# Nanobody design against a Nocardia YbaB/EbfC DNA-binding family protein

Target sequence: MSNPVMDEIEARARRALNRLRDLGDEMAKVRARESSEDGAVTVEVDGSGALRDLRFTSAVSRMSPGEFEQVVVSTAHRAAAEAMARMGALITEFNEESAAQT

Starting nanobody (both chains numbered sequentially): EVQLVESGGGLVQPGGSLRLSCAASGRTSNVIIMGWYRQAPGKGRELVAGIDPLGSSTGYADSVKGRFTISRDNAKNTLYLQMNSLRPEDTAVYYCAFYVLPDPRSPSGLKSYWGQGTLVTVSS

The two are predicted to dock like this:
Amino acid sequence: MSNPVMDEIEARARRALNRLRDLGDEMAKVRARESSEDGAVTVEVDGSGALRDLRFTSAVSRMSPGEFEQVVVSTAHRAAAEAMARMGALITEFNEESAAQT
Amino acid sequence: EVQLVESGGGLVQPGGSLRLSCAASGRTSNVIIMGWYRQAPGKGRELVAGIDPLGSSTGYADSVKGRFTISRDNAKNTLYLQMNSLRPEDTAVYYCAFYVLPDPRSPSGLKSYWGQGTLVTVSS
């Protein structure tokens, strides 16, 4: 014989797990893409800020090796900051949805 | 640590071709860009061609587009530069460079490794 109180607790737990899974799926899709001032270097990072892709144009041929390194690093930092902002927005939306369900 | 050794330079007449090779050894798993630079006498070192580790993105200096082709052979851990229709202006020491990022979350850790260079002389 089922216990109505326990069935309700199990249903709430299952819904919470599904929402967490959905949040995790959305976070796994986060990508941020930033380009240098002249478009010479483009960096893509994932939600953790880890480098996923690096592309460049012929404009990089006018850079010294040190300039190229600085442009890659600064562009990657901006991409990581954008990824962190996207991750924060997803968490905020999740928390607001949770509060709205009380 | 990455060690790079270039080869394939030499003397060639205008309009000729050369193929440069860059043999890499050591820890290459964190390489994010490989490239060829050149330095002519009295000038700074300039990027000639670059390629990502998967070969999906390439870039060329305007002065070499359509004449030079960068490629790699993952099985041999070797980077190539095919140079066709060579001009006297292409005369330079050519350097292979690997850019390594040990931790993708820490872009300030980017390091570059360089070979000793191979001389290409284009003269009639």
């Amino acid at each position: 014989m089922s216990n109505p109180v326990m069935d309700e607790i199990e249903a709430r737990a299952r819904r919470a797990l599904n929402r967490l899974r959905d949040l995790g799926d959305e976070m796994a899709k986060v990508r941020a893409r930033e380009s240098s001032e002249d478009g010479a270097v483009t960096v893509e990072v994932d939600g953790s800020g880890a480098l996923r892709d690096l592309r460049f144009t012929s404009a990089v041929s006018r850079m010294s090796p040190g300039e190229f390194e600085q442009v890659v690093v600064s562009t990657a930092h901006r991409a990581a900051a954008e990824a962190m902002a996207r991750m924060g927005a997803l968490i905020t939306e999740f928390n607001e949805e949770s509060a709205a369900q009380t | 640590e990455v060690q790079l050794v270039e080869s394939g330079g030499g003397l060639v007449q205008p309009g000729g071709s050369l193929r440069l090779s860059c043999a890499a050894s050591g820890r290459t798993s964190n390489v994010i860009i490989m490239g060829w630079y050149r330095q002519a006498p009295g000038k700074g070192r300039e990027l000639v061609a670059g390629i990502d580790p998967l070969g999906s993105s390439t870039g060329y200096a305007d002065s070499v587009k359509g004449r030079f082709t960068i490629s790699r052979d993952n099985a041999k851990n070797t980077l190539y530069l095919q140079m066709n229709s060579l001009r006297p202006e292409d005369t330079a020491v050519y350097y292979c460079a690997f850019y390594v990022l040990p931790d993708p979350r820490s872009p300030s850790g980017l390091k570059s490794y360089w070979g000793q260079g191979t001389l290409v002389t284009v003269s009639s």

All structures and binding effects here come from computation, not experiment.

## Trial 1: D103L

With D103L in CDR3, the design ranks lower than the start, which remains the baseline. Asp103 has no steady target contact, and the leucine variant cannot be placed with confidence, so contacts offer no explanation.

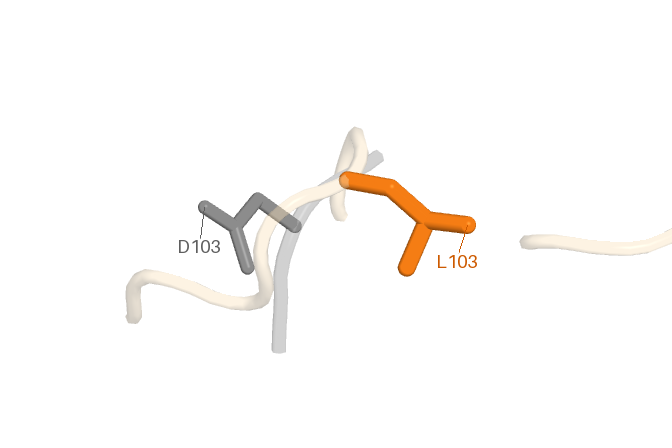
D103L laid onto the earlier pose, with the old side chain gray and the new one orange; target residues, blue in close-ups, are too distant to appear. The close-ups each come from a single predicted structure, whose polar contacts are dashed; the discussion ignores those that don't recur across predictions.

## Trial 2: G59L

G59L in CDR2 makes predicted binding stronger and becomes the baseline. Glycine only grazes target Phe56, whereas leucine packs against both Phe56 and Val60. Covering this hydrophobic patch probably outweighs the loss of the hydrogen bond from binder Asp62 to target Ser58.

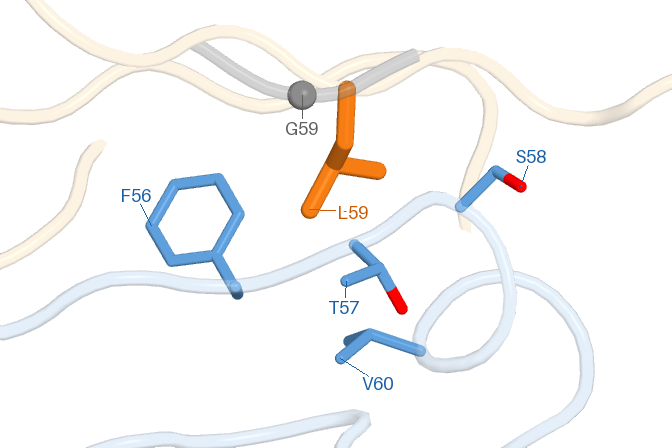
G59L with target Phe56, Thr57, Ser58 and Val60.

## Trial 3: I33V and D52N

Pairing I33V in CDR1 with D52N in CDR2 raises predicted affinity, and both carry forward. Valine keeps isoleucine's contacts with target Leu54, Phe56 and Phe68. Asp52 has a salt bridge to target Arg55; Asn52 instead hydrogen-bonds to target Asp53 and the Leu54 backbone, and rests on Phe56. Binder Ser57 also gains contact with target Arg55 and a hydrogen bond to the Phe56 backbone. CDR2 may fit this strand better, though neither substitution can be credited alone.

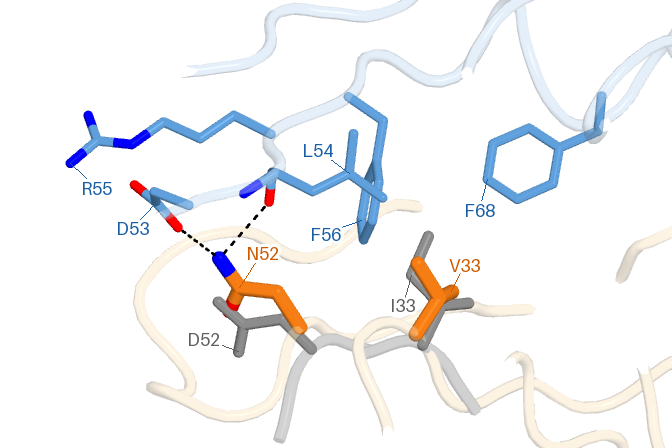
I33V and D52N with target Asp53, Leu54, Arg55, Phe56 and Phe68.

## Trial 4: Y99R and P104L

The CDR3 substitutions Y99R and P104L bring a large predicted loss and are dropped. Tyr99 lies against target Phe68 and Glu69; arginine keeps only Phe68, despite a charge that could suit the glutamate. Leu104 retains proline's contacts with target Ala50 and Leu51 and adds Val45, but lacks its backbone-to-backbone hydrogen bond with Leu51. Binder Leu101 also leaves target Leu51, and Pro107 leaves Val73, suggesting that one or both changes unseat the loop.

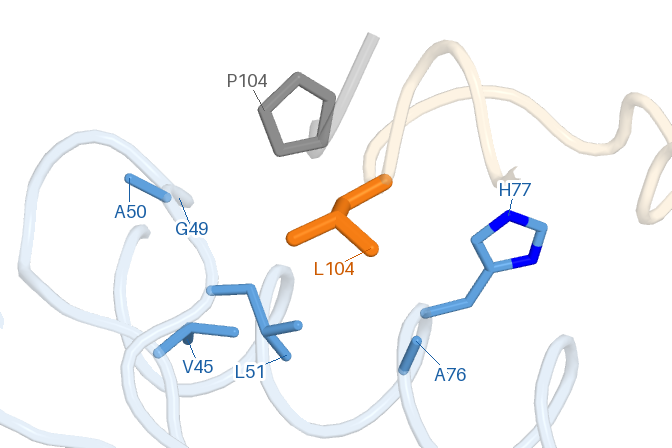
P104L, with the old binder laid onto the new pose, near target Val45, Ala50 and Leu51.

## Trial 5: N52S

Predicted affinity rises with N52S in CDR2, making this the baseline. Serine stays against target Phe56 but gives up asparagine's hydrogen bonds. Binder Val33 loses target Leu54, while binder Leu54 gains target Leu51. A smaller side chain may let the loop settle better, although the contacts do not establish this.

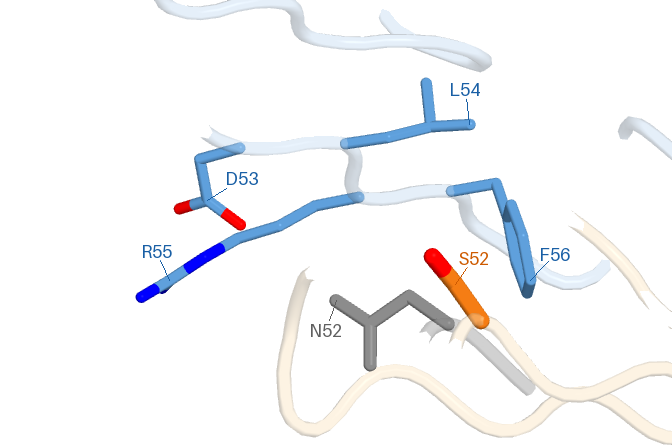
N52S with target Asp53, Leu54, Arg55 and Phe56.

## Trial 6: S57A and R105K

S57A in CDR2 plus R105K in CDR3 weakens predicted binding, so neither is kept. Ser57 contacts target Arg55 and Phe56 and hydrogen-bonds to the Phe56 backbone; alanine, lacking a hydroxyl, merely brushes Phe56. Lys105 keeps arginine's contact with target Ala50 but not Ser48. The missing hydrogen bond is a plausible cause, but is not tested separately.

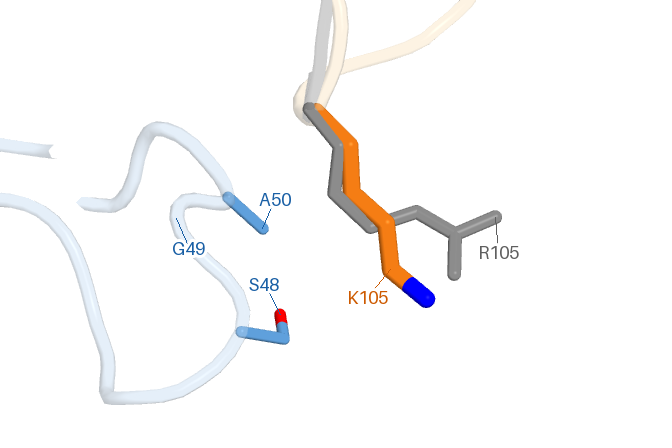
R105K with target Ser48, Gly49 and Ala50.

## Trial 7: D103L

On the current baseline, D103L gives a predicted loss and is set aside. Neither side chain steadily touches the target, yet binder Ile32 and Pro104 both lose their packing on target Leu51, and Pro104 loses its backbone hydrogen bond. Asp103 may help shape CDR3 from outside the interface.

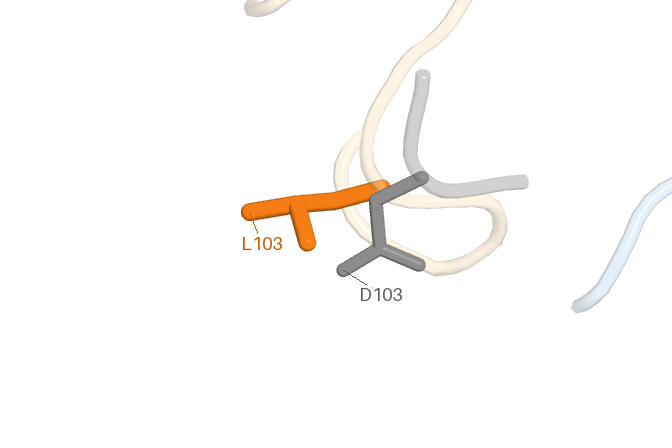
D103L, with no target residue near enough to draw.

## Trial 8: T58V and R105S

T58V in CDR2 with R105S in CDR3 leaves predicted binding about the same, and the baseline stands. Threonine and the similarly shaped valine both just skim target Phe56. Arg105 packs on target Ser48 and Ala50, while serine only grazes that loop. Binder Pro104 stops packing on target Leu51 but keeps its hydrogen bond.

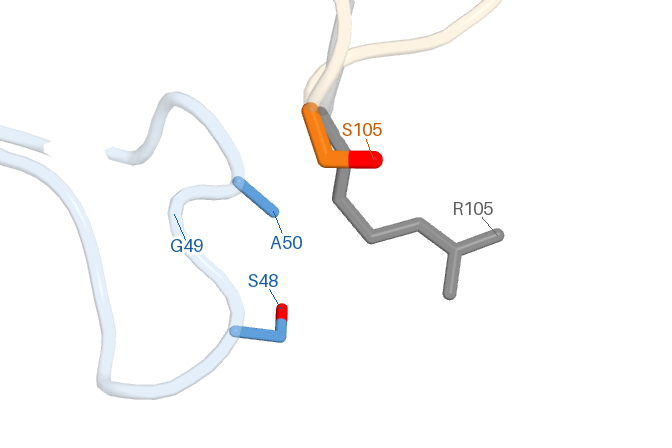
R105S with target Ser48, Gly49 and Ala50.

## Trial 9: S108P

The design ranks far lower with S108P in CDR3, which is discarded. Ser108 makes only glancing contact with target Val73 and His77, and the proline variant has no reliable modelled position. Proline restricts the backbone and removes its amide hydrogen, which may be incompatible with this loop's shape.

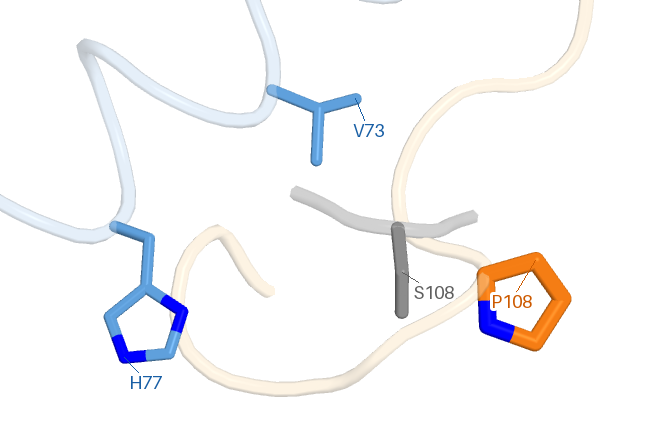
S108P with target Val73 and His77.

## Trial 10: Y99W and L110G

Predicted affinity falls sharply with Y99W and L110G in CDR3, and the baseline is unchanged. Tryptophan preserves tyrosine's contacts with target Phe68 and Glu69. Leu110 sits on Glu69, Val72 and Val73 of the same helix, which glycine hardly touches. Binder Leu101 loses target Leu51, and Pro104 loses its backbone hydrogen bond and moves from Ala50 to Ala76. Removing the leucine may take away a hydrophobic support, though tryptophan's bulk could contribute.

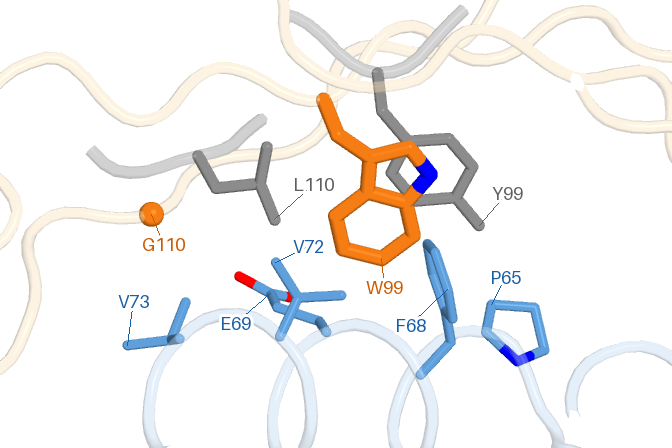
Y99W and L110G with target Pro65, Phe68, Glu69, Val72 and Val73.

## Trial 11: L101Y

L101Y in CDR3 lowers predicted affinity and is not retained. Leucine contacts target Leu51; tyrosine also reaches Val72, Val73 and Ala76. The wider contact does not explain the result, though a bulky ring with a polar tip may fit this nonpolar site poorly.

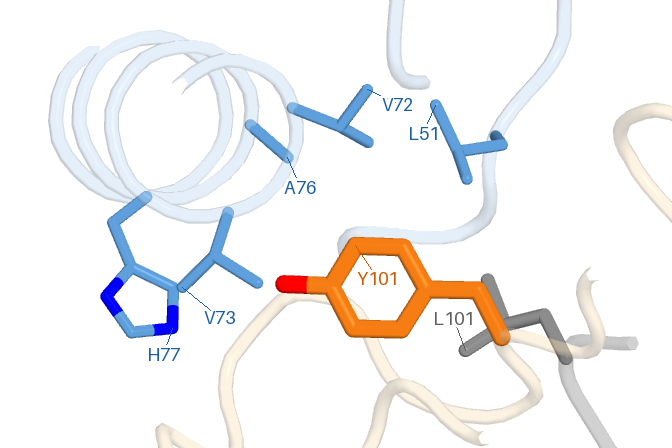
L101Y with target Leu51, Val72, Val73, Ala76 and His77.

## Trial 12: S106G

A large predicted loss follows S106G in CDR3, so serine stays. Neither residue has a steady target contact. However, binder Pro104 loses its hydrogen bond to target Leu51, Arg105 leaves Ala50, and Pro107 leaves Ala76. Glycine's flexibility probably loosens the loop that positions them.

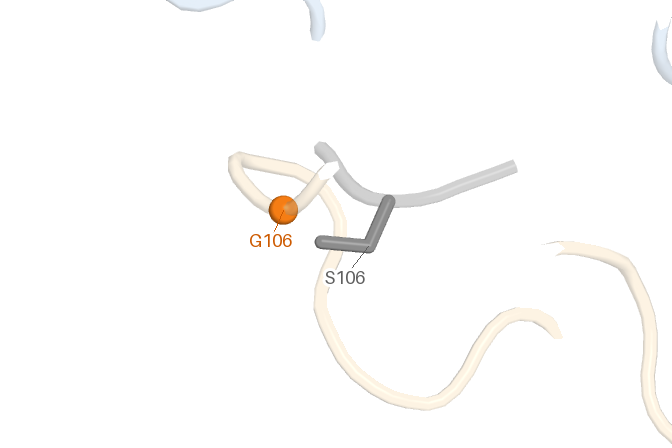
S106G, with no target residue within drawing range.

## Trial 13: R105S

R105S alone produces no clear change in predicted affinity and is not adopted. As in trial 8, arginine's packing on target Ser48 and Ala50 becomes a light touch, and binder Pro104 loses packing on Leu51 while keeping the hydrogen bond. The arginine side chain appears dispensable, which points toward S57A in trial 6 without proving it responsible.

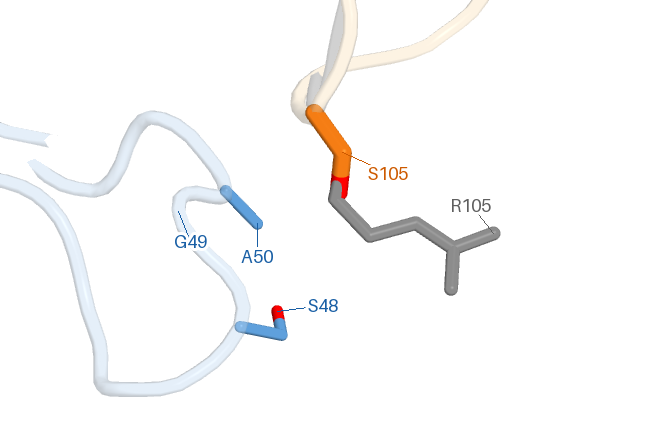
R105S beside target Ser48, Gly49 and Ala50.

## Trial 14: S57K and L101S

Combining S57K in CDR2 with L101S in CDR3 makes predicted binding much weaker; both are dropped. In the baseline, Ser57 hydrogen-bonds to the target Phe56 backbone and Leu101 rests on target Leu51. The variant's placement is too uncertain to assign contacts. Lysine might be repelled by target Arg55, and serine offers little hydrophobic surface, so either could matter.

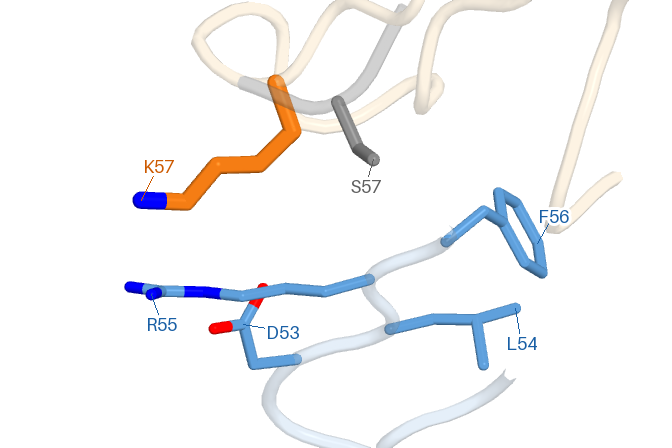
S57K with target Asp53, Leu54, Arg55 and Phe56.

## Trial 15: L110I

With L110I in CDR3, predicted affinity falls steeply, and leucine is kept. Both isomers contact target Glu69, Val72 and Val73. Elsewhere, binder Leu101 loses target Leu51, while Pro104 trades Ala50 for Ala76 and loses its backbone hydrogen bond. This resembles trial 10 and suggests that leucine's exact shape helps position the loop; isoleucine branches closer to the backbone.

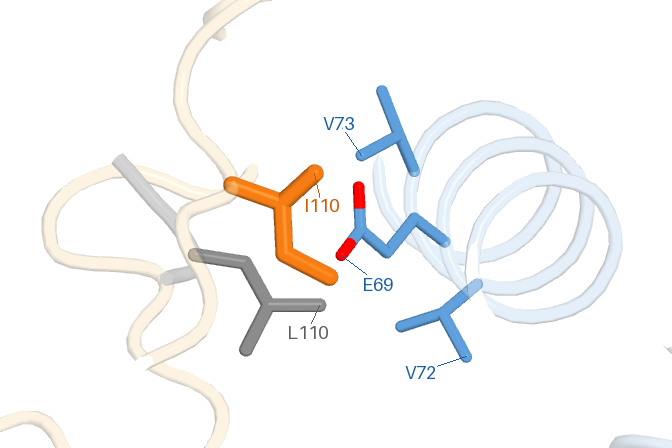
L110I with target Glu69, Val72 and Val73.

## Trial 16: S108N

S108N in CDR3 ranks far below the baseline and goes no further. Serine brushes target Val73 and His77, asparagine only Val73. Binder Pro104 and Arg105 both leave target Ala50, and a new backbone hydrogen bond from Arg105 to His77 accompanies the loss of Pro104's bond to Leu51. Together with S108P, this suggests that the loop depends on serine's small size or backbone preferences.

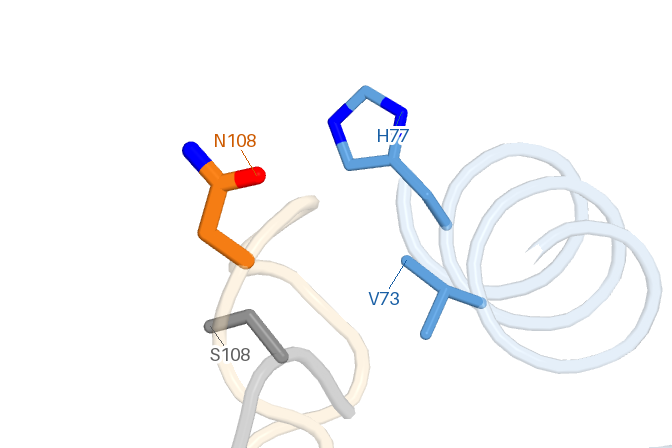
S108N with target Val73 and His77.

## Trial 17: R105Q and L110Y

R105Q and L110Y in CDR3 give much weaker predicted binding, leaving the baseline in place. Gln105 lies on target Ala80 and Met84 instead of Ser48 and Ala50. Tyr110 gains a hydrogen bond to target Glu69 and keeps Val73, but loses Val72. Again, binder Leu101 leaves target Leu51 and Pro104 loses its hydrogen bond. Since position 105 tolerates serine and L110I alone causes a similar shift, L110Y is the likelier cause.

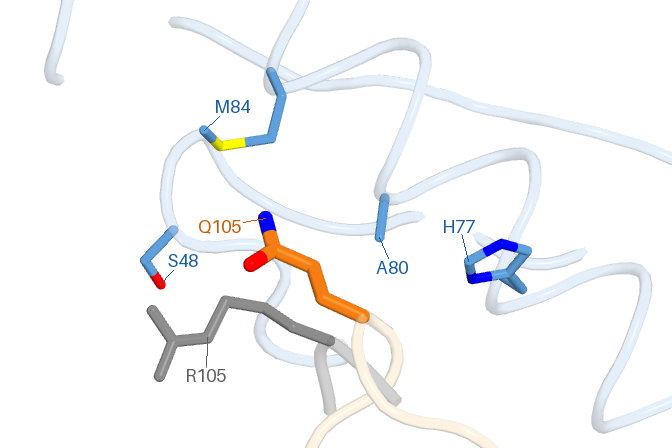
R105Q, with the old binder laid onto the new pose, near target Ser48, His77, Ala80 and Met84.

## Trial 18: S52P and Y99E

S52P in CDR2 and Y99E in CDR3 cause a large predicted loss, and neither is carried forward. Proline, like serine, contacts target Phe56. Glutamate loses tyrosine's contact with target Glu69 and scarcely reaches Phe68. The nanobody shifts, separating its Ile32, Val33 and Tyr37 from target Leu51, Phe68 and Pro65, respectively, although its Asp62 gains a salt bridge to target Arg62. Repulsion from Glu69 is plausible, but proline may also distort CDR2.

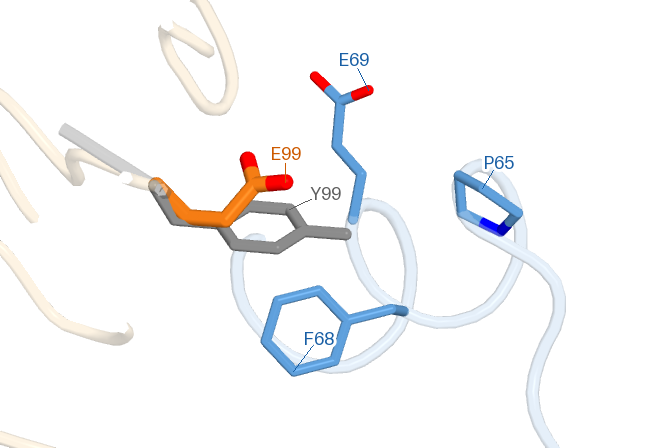
Y99E with target Pro65, Phe68 and Glu69.

## The final design

The best design is the baseline from trial 5, carrying I33V, D52S (by way of asparagine) and G59L. It ranks far higher than the start, and its predicted interface is moderately confident.

Final sequence: EVQLVESGGGLVQPGGSLRLSCAASGRTSNVIVMGWYRQAPGKGRELVAGISPLGSSTLYADSVKGRFTISRDNAKNTLYLQMNSLRPEDTAVYYCAFYVLPDPRSPSGLKSYWGQGTLVTVSS

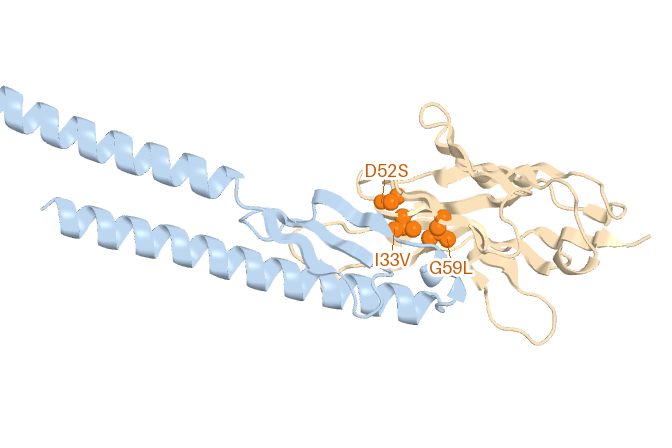
The final complex, with the target pale blue, the binder pale orange and side chains that differ from the start as orange spheres.

## What the predictions favor

The target's strand around Phe56 favors close, uncharged partners: binder Val33, a small Ser52, a hydrophobic Leu59 that also covers Val60, and Ser57 hydrogen-bonding to the backbone. On the helical face, the predictions favor retaining aromatic Tyr99 against Phe68 and Glu69, Leu110 against Val72 and Val73, and Pro107 against Val73, Ala76 and His77. Framework Tyr37 and Trp114 on target Pro65, and Leu47 on Val60, add packing but are untested.

At target Leu51, the preferred arrangement is a leucine at binder position 101 and a backbone hydrogen bond from Pro104, a bond missing in many lower-ranking variants. Binder Asp103, Ser106 and Ser108 seem to support that arrangement despite little direct contact, whereas positions 58 and 105 tolerate the valine and serine tried there. The predictions argue against reshaping CDR3, replacing Leu110 even with its isomer, enlarging Leu101 just to add contacts and, less certainly, putting a charge at position 99.